# Fitting a Nanobody to the Mixed Surface of a Sulfur Carrier Protein

## The site and the starting design

The target is the sulfur carrier subunit of molybdopterin synthase from an unclassified Chryseobacterium, a small protein of the kind whose C-terminal Gly-Gly tail carries sulfur for molybdenum cofactor synthesis. The site poses a mixed chemical problem. Aromatic side chains offer a greasy surface, but lysines and acidic residues sit close by, and the flexible tail runs along one edge. A binder has to cover the greasy part while giving the charged groups suitable partners. The binder here is a nanobody, a single antibody domain that reaches its target mainly through three loops, CDR1, CDR2 and CDR3.

Every structure and outcome below is computed by a structure prediction model; none has been tested in the laboratory.

Target sequence: MKIKLNYYGKLTEITKKSSEKIDVEEMNVKSLKEKLGELYQSFRDITYQFAENNTMLEDKDVIQSEELDVFPPFSGG

Starting nanobody sequence: EVQLVESGGGLVQPGGSLRLSCAASGSISGIEIMAWYRQAPGKGRELVAGILTPGVTKYADSVKGRFTISRDNAKNTLYLQMNSLRPEDTAVYYCAFDGVDRSSFKVYDYWGQGTLVTVSS

Structure prediction before any mutation:
Amino acid sequence: MKIKLNYYGKLTEITKKSSEKIDVEEMNVKSLKEKLGELYQSFRDITYQFAENNTMLEDKDVIQSEELDVFPPFSGG
Amino acid sequence: EVQLVESGGGLVQPGGSLRLSCAASGSISGIEIMAWYRQAPGKGRELVAGILTPGVTKYADSVKGRFTISRDNAKNTLYLQMNSLRPEDTAVYYCAFDGVDRSSFKVYDYWGQGTLVTVSS
């Protein structure tokens, strides 16, 4: 199953891409975060979030869309 | 050079409201994230609320239901409506804009100088 991820802000420095399609075994946030941590080690150490149709997803959520926005942690000064 | 300028801070009683504004002094392109942070005396800076293009919002748990972040359509002004203020909301509030040059993936950010909010009876 494939999900298109759109990267924003600091995440684009890590990925060097504006977007990519990712293969996942399960359509849920937890599985997707595990996959991203395998692809990019830096994602294991940062608190980023997914949004689906302009709604932020929580770690327990199921993904219902084939496209998500990925937002970095906000700068904390 | 672009500068961010906050306004709207001040002294207010518990339960009161304030509206903060943040304006950019010039044209900014590539801005993807706009946020308010706050720093109470002796504490670290913490996120209060953020708005991400195209309009996704995020709030710190401590302000959910009381604060509302918004921006105008011209993308040069960010707002924070603060209702039901509490003494623990006392802090210097900063706005910040984060952007990306999508041709190089170089990240840049802008910070305001801060506006003081004091909540006390």

Residues are numbered sequentially along each chain, so nanobody positions may differ from standard antibody schemes.

In the starting model, CDR1 places Ile33 against the target's Pro72 and Phe74, while the side chain of Glu32 hydrogen-bonds to the backbone of the target's Gly9. CDR2 covers the aromatic strand: Leu52 and Val56 both meet Phe71, and Lys58 hydrogen-bonds to Gln49. CDR3 reaches across to the target's helix, where Phe105 lies against Thr12, Lys16 and Lys17, and the backbone of Val107 hydrogen-bonds to Glu13. Each step below is compared with the running best, which at the outset is this starting design.

## CDR3 along the helix

The first step makes the mutation F105Y, and it scores level with the running best, which stays unchanged. Phe105 sits in CDR3 against the target's Thr12, Lys16 and Lys17. Tyr105 keeps all three contacts and adds a hydrogen bond to the backbone of Ser18. The two side chains are both large and aromatic, which probably explains why so little changes; the extra hydrogen bond brings no visible benefit.

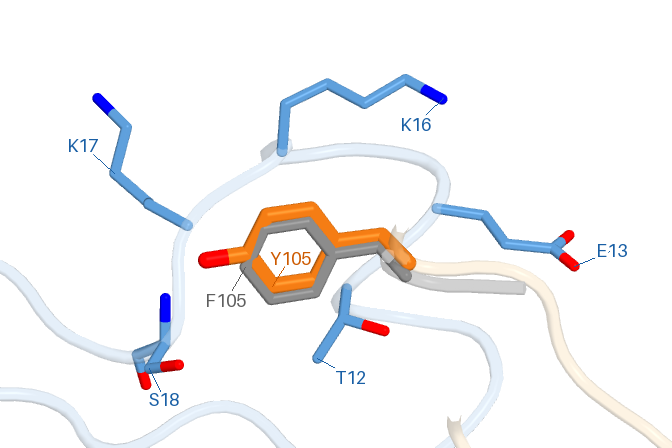
Close-up of F105Y, with the old side chain in gray, the new one in orange and the target's Thr12, Glu13, Lys16, Lys17 and Ser18 in blue. Each close-up shows one of several predicted models, with close polar atoms joined by dashes; the text follows the consensus of the predictions, so the two can differ.

V107R, also in CDR3, scores below the running best and is dropped. Val107 touches the target's Glu13 and hydrogen-bonds to it through its backbone. With arginine there, the model no longer settles on a reliable placement for the residue. Opposite charges should favor arginine beside a glutamate, so charge does not account for the predicted loss; the much greater size of the side chain may.

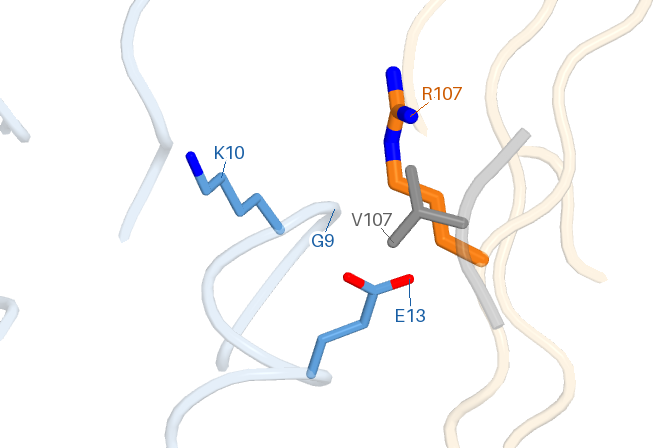
Close-up of V107R with the target's Gly9, Lys10 and Glu13.

## CDR2 over the aromatic strand

The next step joins two CDR2 mutations, I51G/T57Q, and the pair scores below the running best, which stands. Ile51 only brushes the target's Phe74, and Thr57 has no lasting contact with the target. Neither replacement is placed with confidence. Removing the greasy isoleucine side chain may contribute, but the step cannot separate the two mutations.

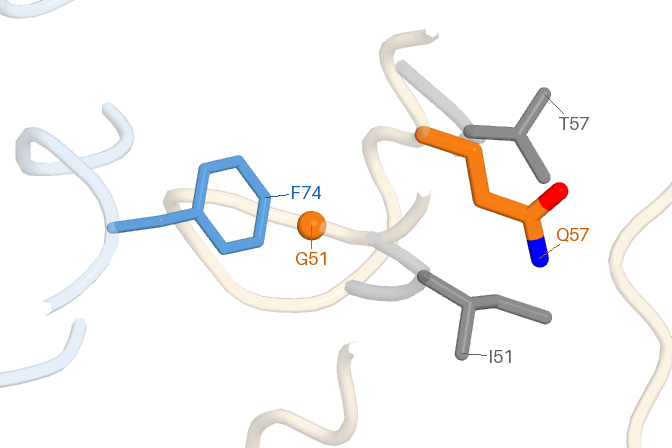
Close-up of I51G/T57Q, laid onto the earlier design's pose, with the target's Phe74.

At the neighboring position, G50N is a predicted loss against the running best and is not kept. Gly50 lies in CDR2 with a slight touch on the target's Phe74. Asn50 has no dependable position in the model. Asparagine brings a polar side chain to an aromatic neighbor that offers it little, a plausible reason for the lower score.

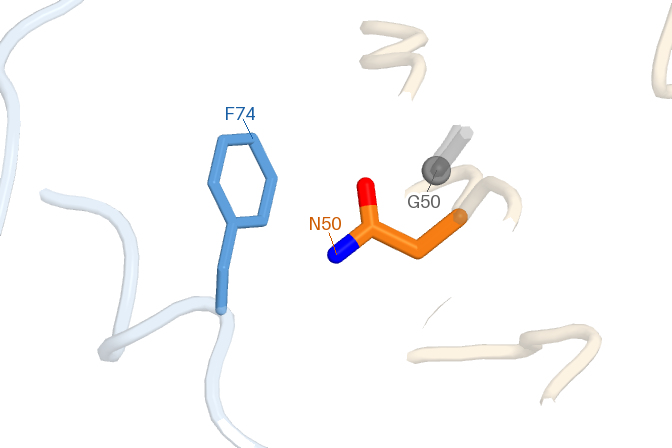
Close-up of G50N with the target's Phe74.

G50Y/R102Y changes the same glycine together with an arginine in CDR3. This double mutant also scores below the running best and is set aside. Arg102 starts with two hydrogen bonds, one to the target's Ser18 and one to the backbone of Tyr7. Neither new tyrosine is confidently placed. Giving up the arginine's hydrogen bonds could be costly, but the change at position 50 may be equally to blame.

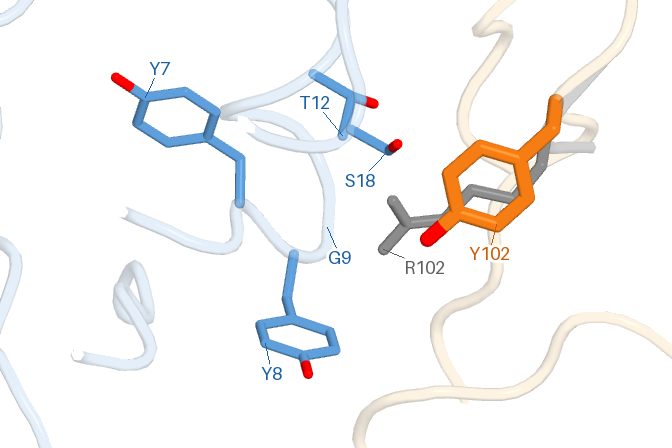
Close-up of R102Y with the target's Tyr7, Tyr8, Gly9, Thr12 and Ser18.

## The edges of the loops

D109G, near the end of CDR3, comes out even with the running best, and the design carried forward does not change. Asp109 merely grazes the target's Ser75, and Gly109 has no steady contact at all. Elsewhere, the nanobody's Tyr37 gains a hydrogen bond to the backbone of Gly76 in the target's tail. Asp109 contributes little in this model, which probably explains why its removal costs little.

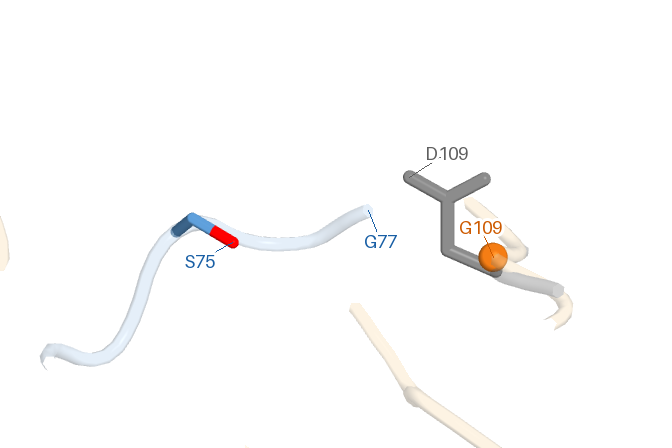
Close-up of D109G with the target's Ser75 and Gly77.

P54V, at the tip of CDR2, makes no clear difference to the score either, so the running best stays in place. Pro54 lightly touches the target's Asn54 and Asp69, whereas Val54 leans on Tyr8 instead. One modest nonpolar side chain replaces another, and exchanging one small set of contacts for a different one appears to be neutral.

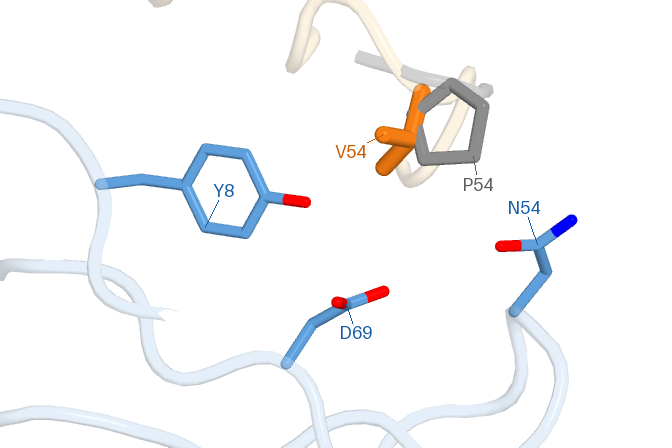
Close-up of P54V with the target's Tyr8, Asn54 and Asp69.

The double mutant G50L/F105H scores below the running best and goes no further. It alters the CDR2 glycine near Phe74 and the CDR3 phenylalanine that covers Thr12, Lys16 and Lys17. Both new side chains lack a trustworthy placement. Histidine is smaller and more polar than phenylalanine, so it may cover this patch less well, but leucine at position 50 could also be responsible.

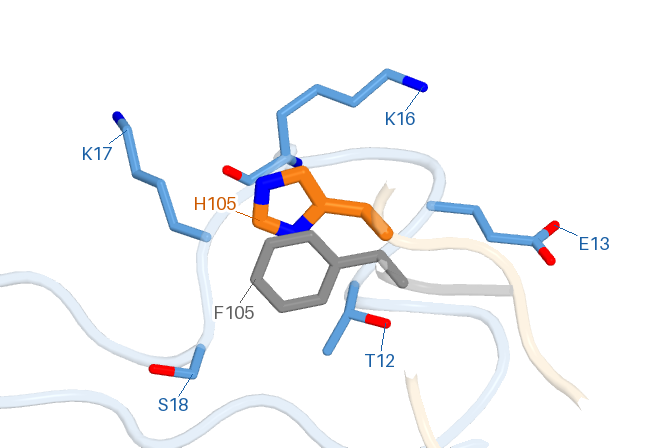
Close-up of F105H with the target's Thr12, Glu13, Lys16, Lys17 and Ser18.

Another pair, G50K/P54T, is again a predicted loss, and the running best survives. Both positions are in CDR2, and both begin with only faint contacts: Gly50 with Phe74, Pro54 with Asn54 and Asp69. Neither Lys50 nor Thr54 finds a well-defined place. A long charged lysine seems poorly suited to an aromatic neighbor, though the threonine's share cannot be separated.

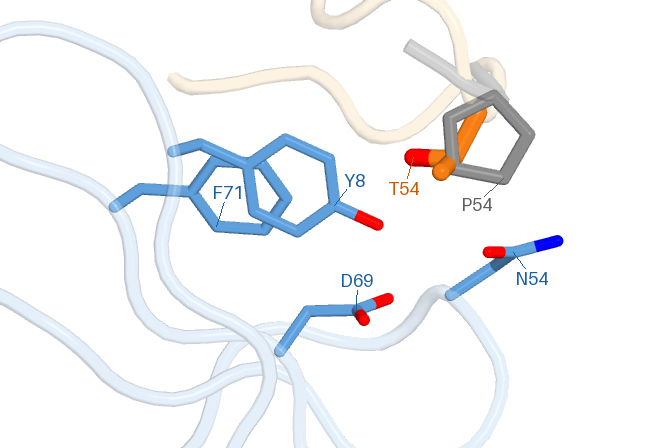
Close-up of P54T, laid onto the earlier design's pose, with the target's Tyr8, Asn54, Asp69 and Phe71.

## The acidic side of CDR3

D98E scores above the running best and becomes the new one. Asp98, at the start of CDR3, hydrogen-bonds to the target's Ser75. Glu98 gives up that bond and turns to Lys10, touching it and forming a salt bridge. Asp109 now forms a salt bridge with Lys10 as well. Glutamate has the same negative charge as aspartate on a longer side chain, and that added reach is a likely source of the predicted gain.

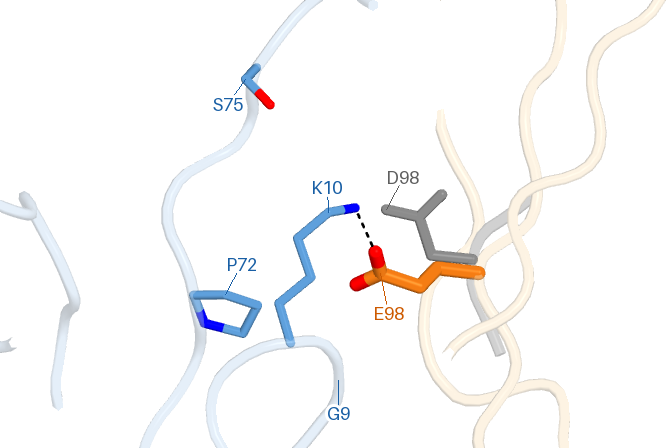
Close-up of D98E with the target's Gly9, Lys10, Pro72 and Ser75.

F105I, tested on this new background, scores below it and is discarded. Phe105 touches Thr12, Lys16 and Lys17; Ile105 keeps only Thr12. Thr53 in CDR2 also loses its contact with the target's Tyr8. Isoleucine is smaller and has no aromatic ring, so it probably covers too little of the lysine-lined surface.

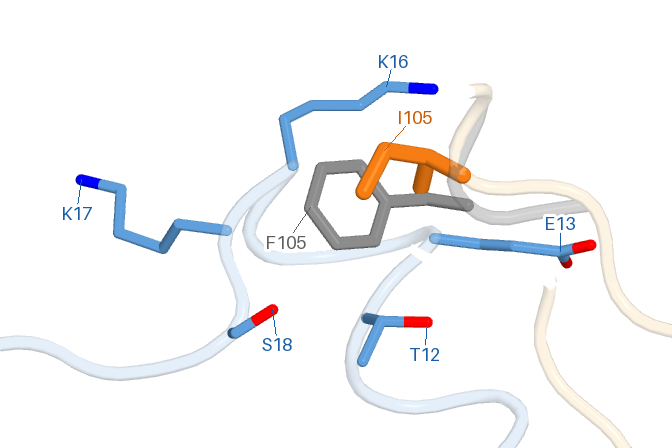
Close-up of F105I with the target's Thr12, Glu13, Lys16, Lys17 and Ser18.

F105M/D109Y likewise falls below the running best, which remains as it was. Met105 holds on to all three of phenylalanine's contacts, but Tyr109 has no steady partner, so Asp109's salt bridge with Lys10 is gone. Val100 gains a contact with Thr12 and Val107 one with Gly9, while Thr53 again loses Tyr8. The missing charge pair is a reasonable suspect, though methionine's effect is not isolated. D109G was neutral earlier, but before this salt bridge had appeared.

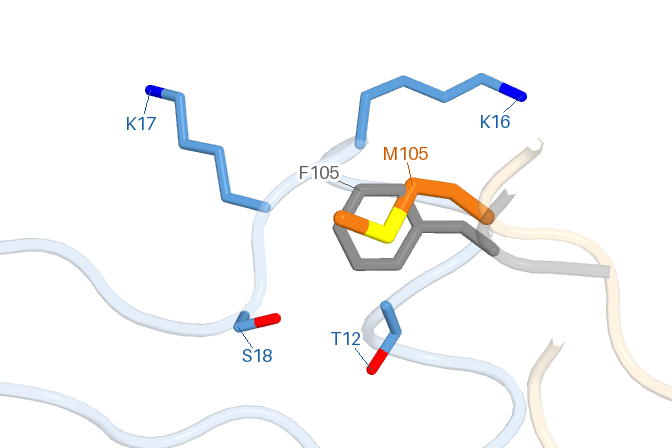
Close-up of F105M with the target's Thr12, Lys16, Lys17 and Ser18.

## CDR1 and the tip of CDR2

E32D/P54S pairs a mutation in CDR1 with one in CDR2. It scores above the running best and replaces it. Asp32 retains glutamate's side-chain hydrogen bond to the backbone of Gly9 and also rests against Tyr8. Pro54, which in this background touches Phe71, becomes a serine that hydrogen-bonds to the target's Asp69. Lys58 gains a contact with Phe71, while Arg102 loses its hydrogen bond to the backbone of Tyr7 but keeps the one to Ser18. A small polar side chain beside an aspartate is a sensible match, but the predicted gain belongs to the pair.

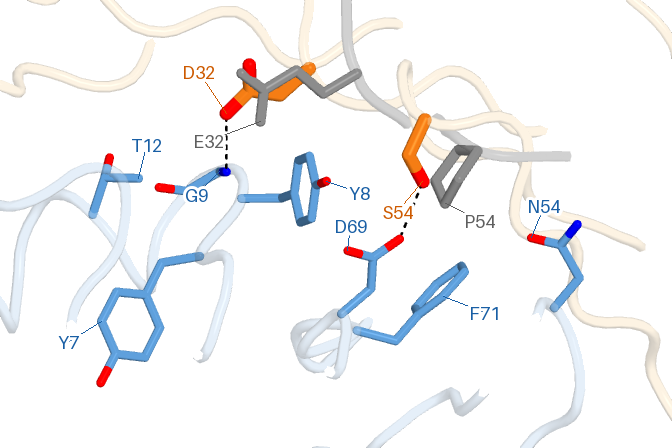
Close-up of E32D/P54S with the target's Tyr7, Tyr8, Gly9, Thr12, Asn54, Asp69 and Phe71.

F105Y returns on this background and again scores level, leaving the running best in place. Tyr105 keeps Thr12, Lys16 and Lys17 and hydrogen-bonds to the backbone of Lys16, and Asp32 picks up a contact with Gly9. As before, one large aromatic side chain seems to stand in for the other, and the contacts do not show why the added hydrogen bond earns nothing.

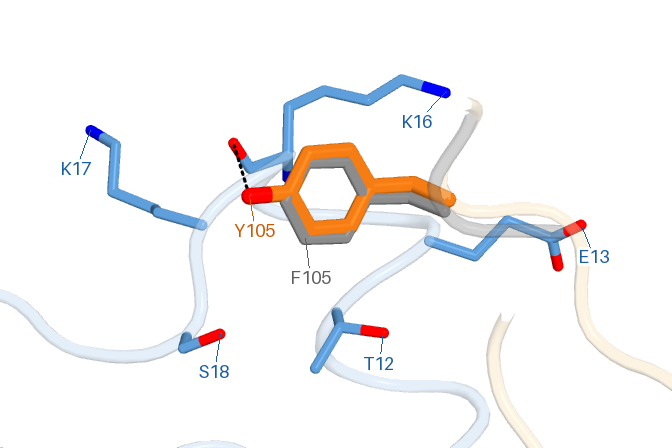
Close-up of F105Y, on the updated design, with the target's Thr12, Glu13, Lys16, Lys17 and Ser18.

L52I/F105Y adds a CDR2 mutation to that tyrosine and is also about equal to the running best, so nothing is carried forward. Leu52 touches Tyr8 and Phe71; Ile52 keeps both and adds Phe74. Tyr105 covers its usual three residues, this time without a hydrogen bond. Around them, Asp32 gains Gly9, Lys58 trades Phe71 for Phe74, and Ala35 loses Phe74. Leucine and isoleucine are similar in size and greasiness, which fits the flat result.

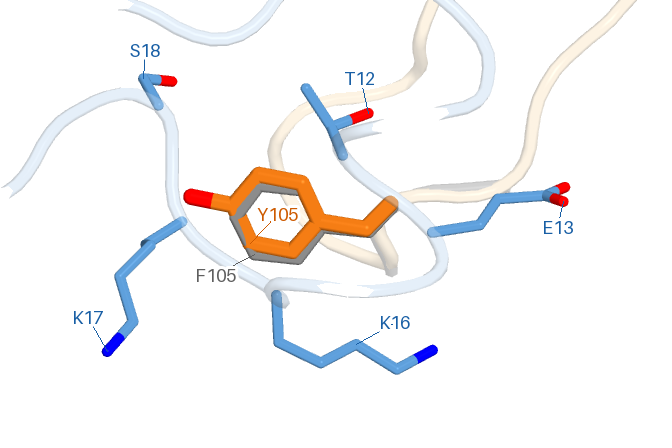
Close-up of F105Y, from the step that pairs it with L52I, with the target's Thr12, Glu13, Lys16, Lys17 and Ser18.

## Position 50 beside the aromatic pair

G50L/R102V scores far below the running best and is rejected. Gly50 now skims both Phe71 and Phe74, and Arg102 hydrogen-bonds to Ser18. Neither Leu50 nor Val102 is placed reliably. Valine cannot replace the arginine's side-chain hydrogen bond, which may account for part of this large predicted loss; how much comes from leucine is unknown.

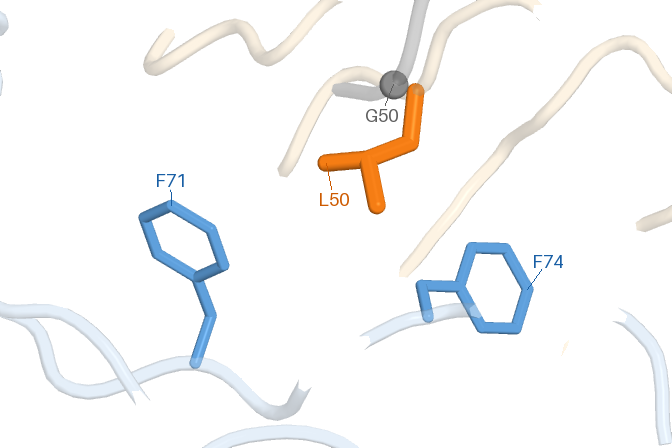
Close-up of G50L with the target's Phe71 and Phe74.

G50P scores above the running best and takes its place. Where glycine only skimmed Phe71 and Phe74, Pro50 makes firm contact with both. Other contacts disappear: Ala35 with Phe74, Tyr37 with Gly76, and Thr53 with Tyr8. Proline is compact and nonpolar, which plausibly suits the space beside two aromatic rings, and its contacts seem to outweigh those lost.

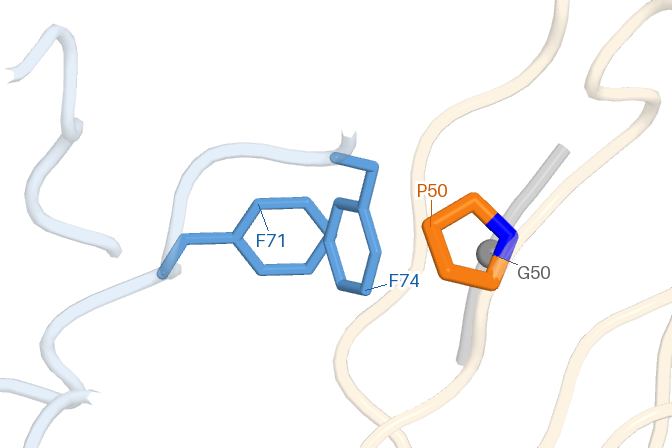
Close-up of G50P with the target's Phe71 and Phe74.

## CDR3 between Lys10 and Glu13

F105Y/V107T changes two CDR3 residues that face the helix. The pair scores above the running best and becomes the new one. Tyr105 maintains the contacts with Thr12, Lys16 and Lys17. Thr107 keeps valine's contacts with Lys10 and Glu13, along with the backbone hydrogen bond to Glu13. It then adds a contact with Gly9 and a further hydrogen bond to Glu13. Threonine is close to valine in size but carries a hydroxyl, which may explain the gain. F105Y alone was neutral twice, so V107T is the likelier contributor, although it has not been tested by itself.

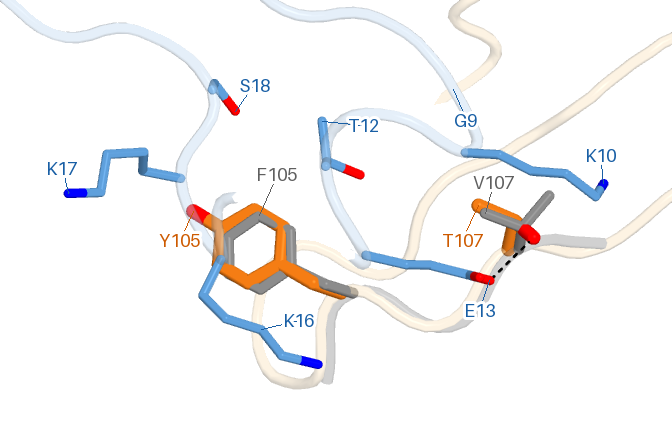
Close-up of F105Y/V107T with the target's Gly9, Lys10, Thr12, Glu13, Lys16, Lys17 and Ser18.

## The best design

The best design overall is the one produced by that step. It differs from the starting nanobody by E32D, G50P, P54S, D98E, F105Y and V107T. It scores far above the start, and the model is confident in its predicted interface.

Final nanobody sequence: EVQLVESGGGLVQPGGSLRLSCAASGSISGIDIMAWYRQAPGKGRELVAPILTSGVTKYADSVKGRFTISRDNAKNTLYLQMNSLRPEDTAVYYCAFEGVDRSSYKTYDYWGQGTLVTVSS

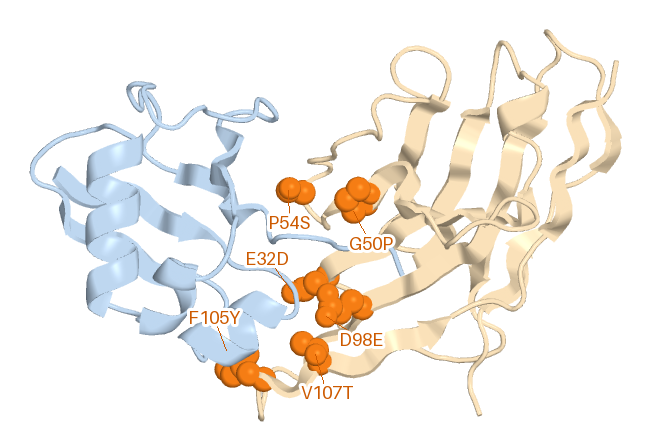
The whole final complex, with the target in pale blue, the nanobody in pale orange and the side chains that differ from the start shown as orange spheres.

## What this target wants from a binder

The predictions favor a binder that treats the site as two surfaces. Against Phe71 and Phe74, they favor compact, nonpolar side chains. Proline at position 50 is the clearest case: it gains alone, while asparagine loses alone. Tyrosine, leucine and lysine also fail there, though always alongside a second mutation. Leucine at position 52 does its job, and isoleucine looks equivalent. Ile33, Leu47 and Val56 also contribute nonpolar contacts in the final model, but were never varied.

Around the helix, the predictions favor matching charge and polarity. Lys10 wants an acid that can reach it, as Glu98 does, with Asp109 as a second partner. Position 105 wants a large aromatic side chain over Thr12, Lys16 and Lys17. Phenylalanine and tyrosine perform alike, isoleucine is worse, and histidine and methionine appear only in losing pairs. Beside Glu13, position 107 seems to want a small side chain able to hydrogen-bond, such as threonine; arginine is best avoided despite its favorable charge.

Some advice is less certain. Asp32 near Gly9 and Ser54 near Asp69 look favorable, but they arrived together. At position 54, valine is neutral, and threonine loses only in company with G50K. Keeping Arg102 for its hydrogen bond to Ser18 seems prudent, yet both of its replacements were tested alongside changes at position 50. Similarly, the loss from I51G/T57Q cannot be assigned to either residue.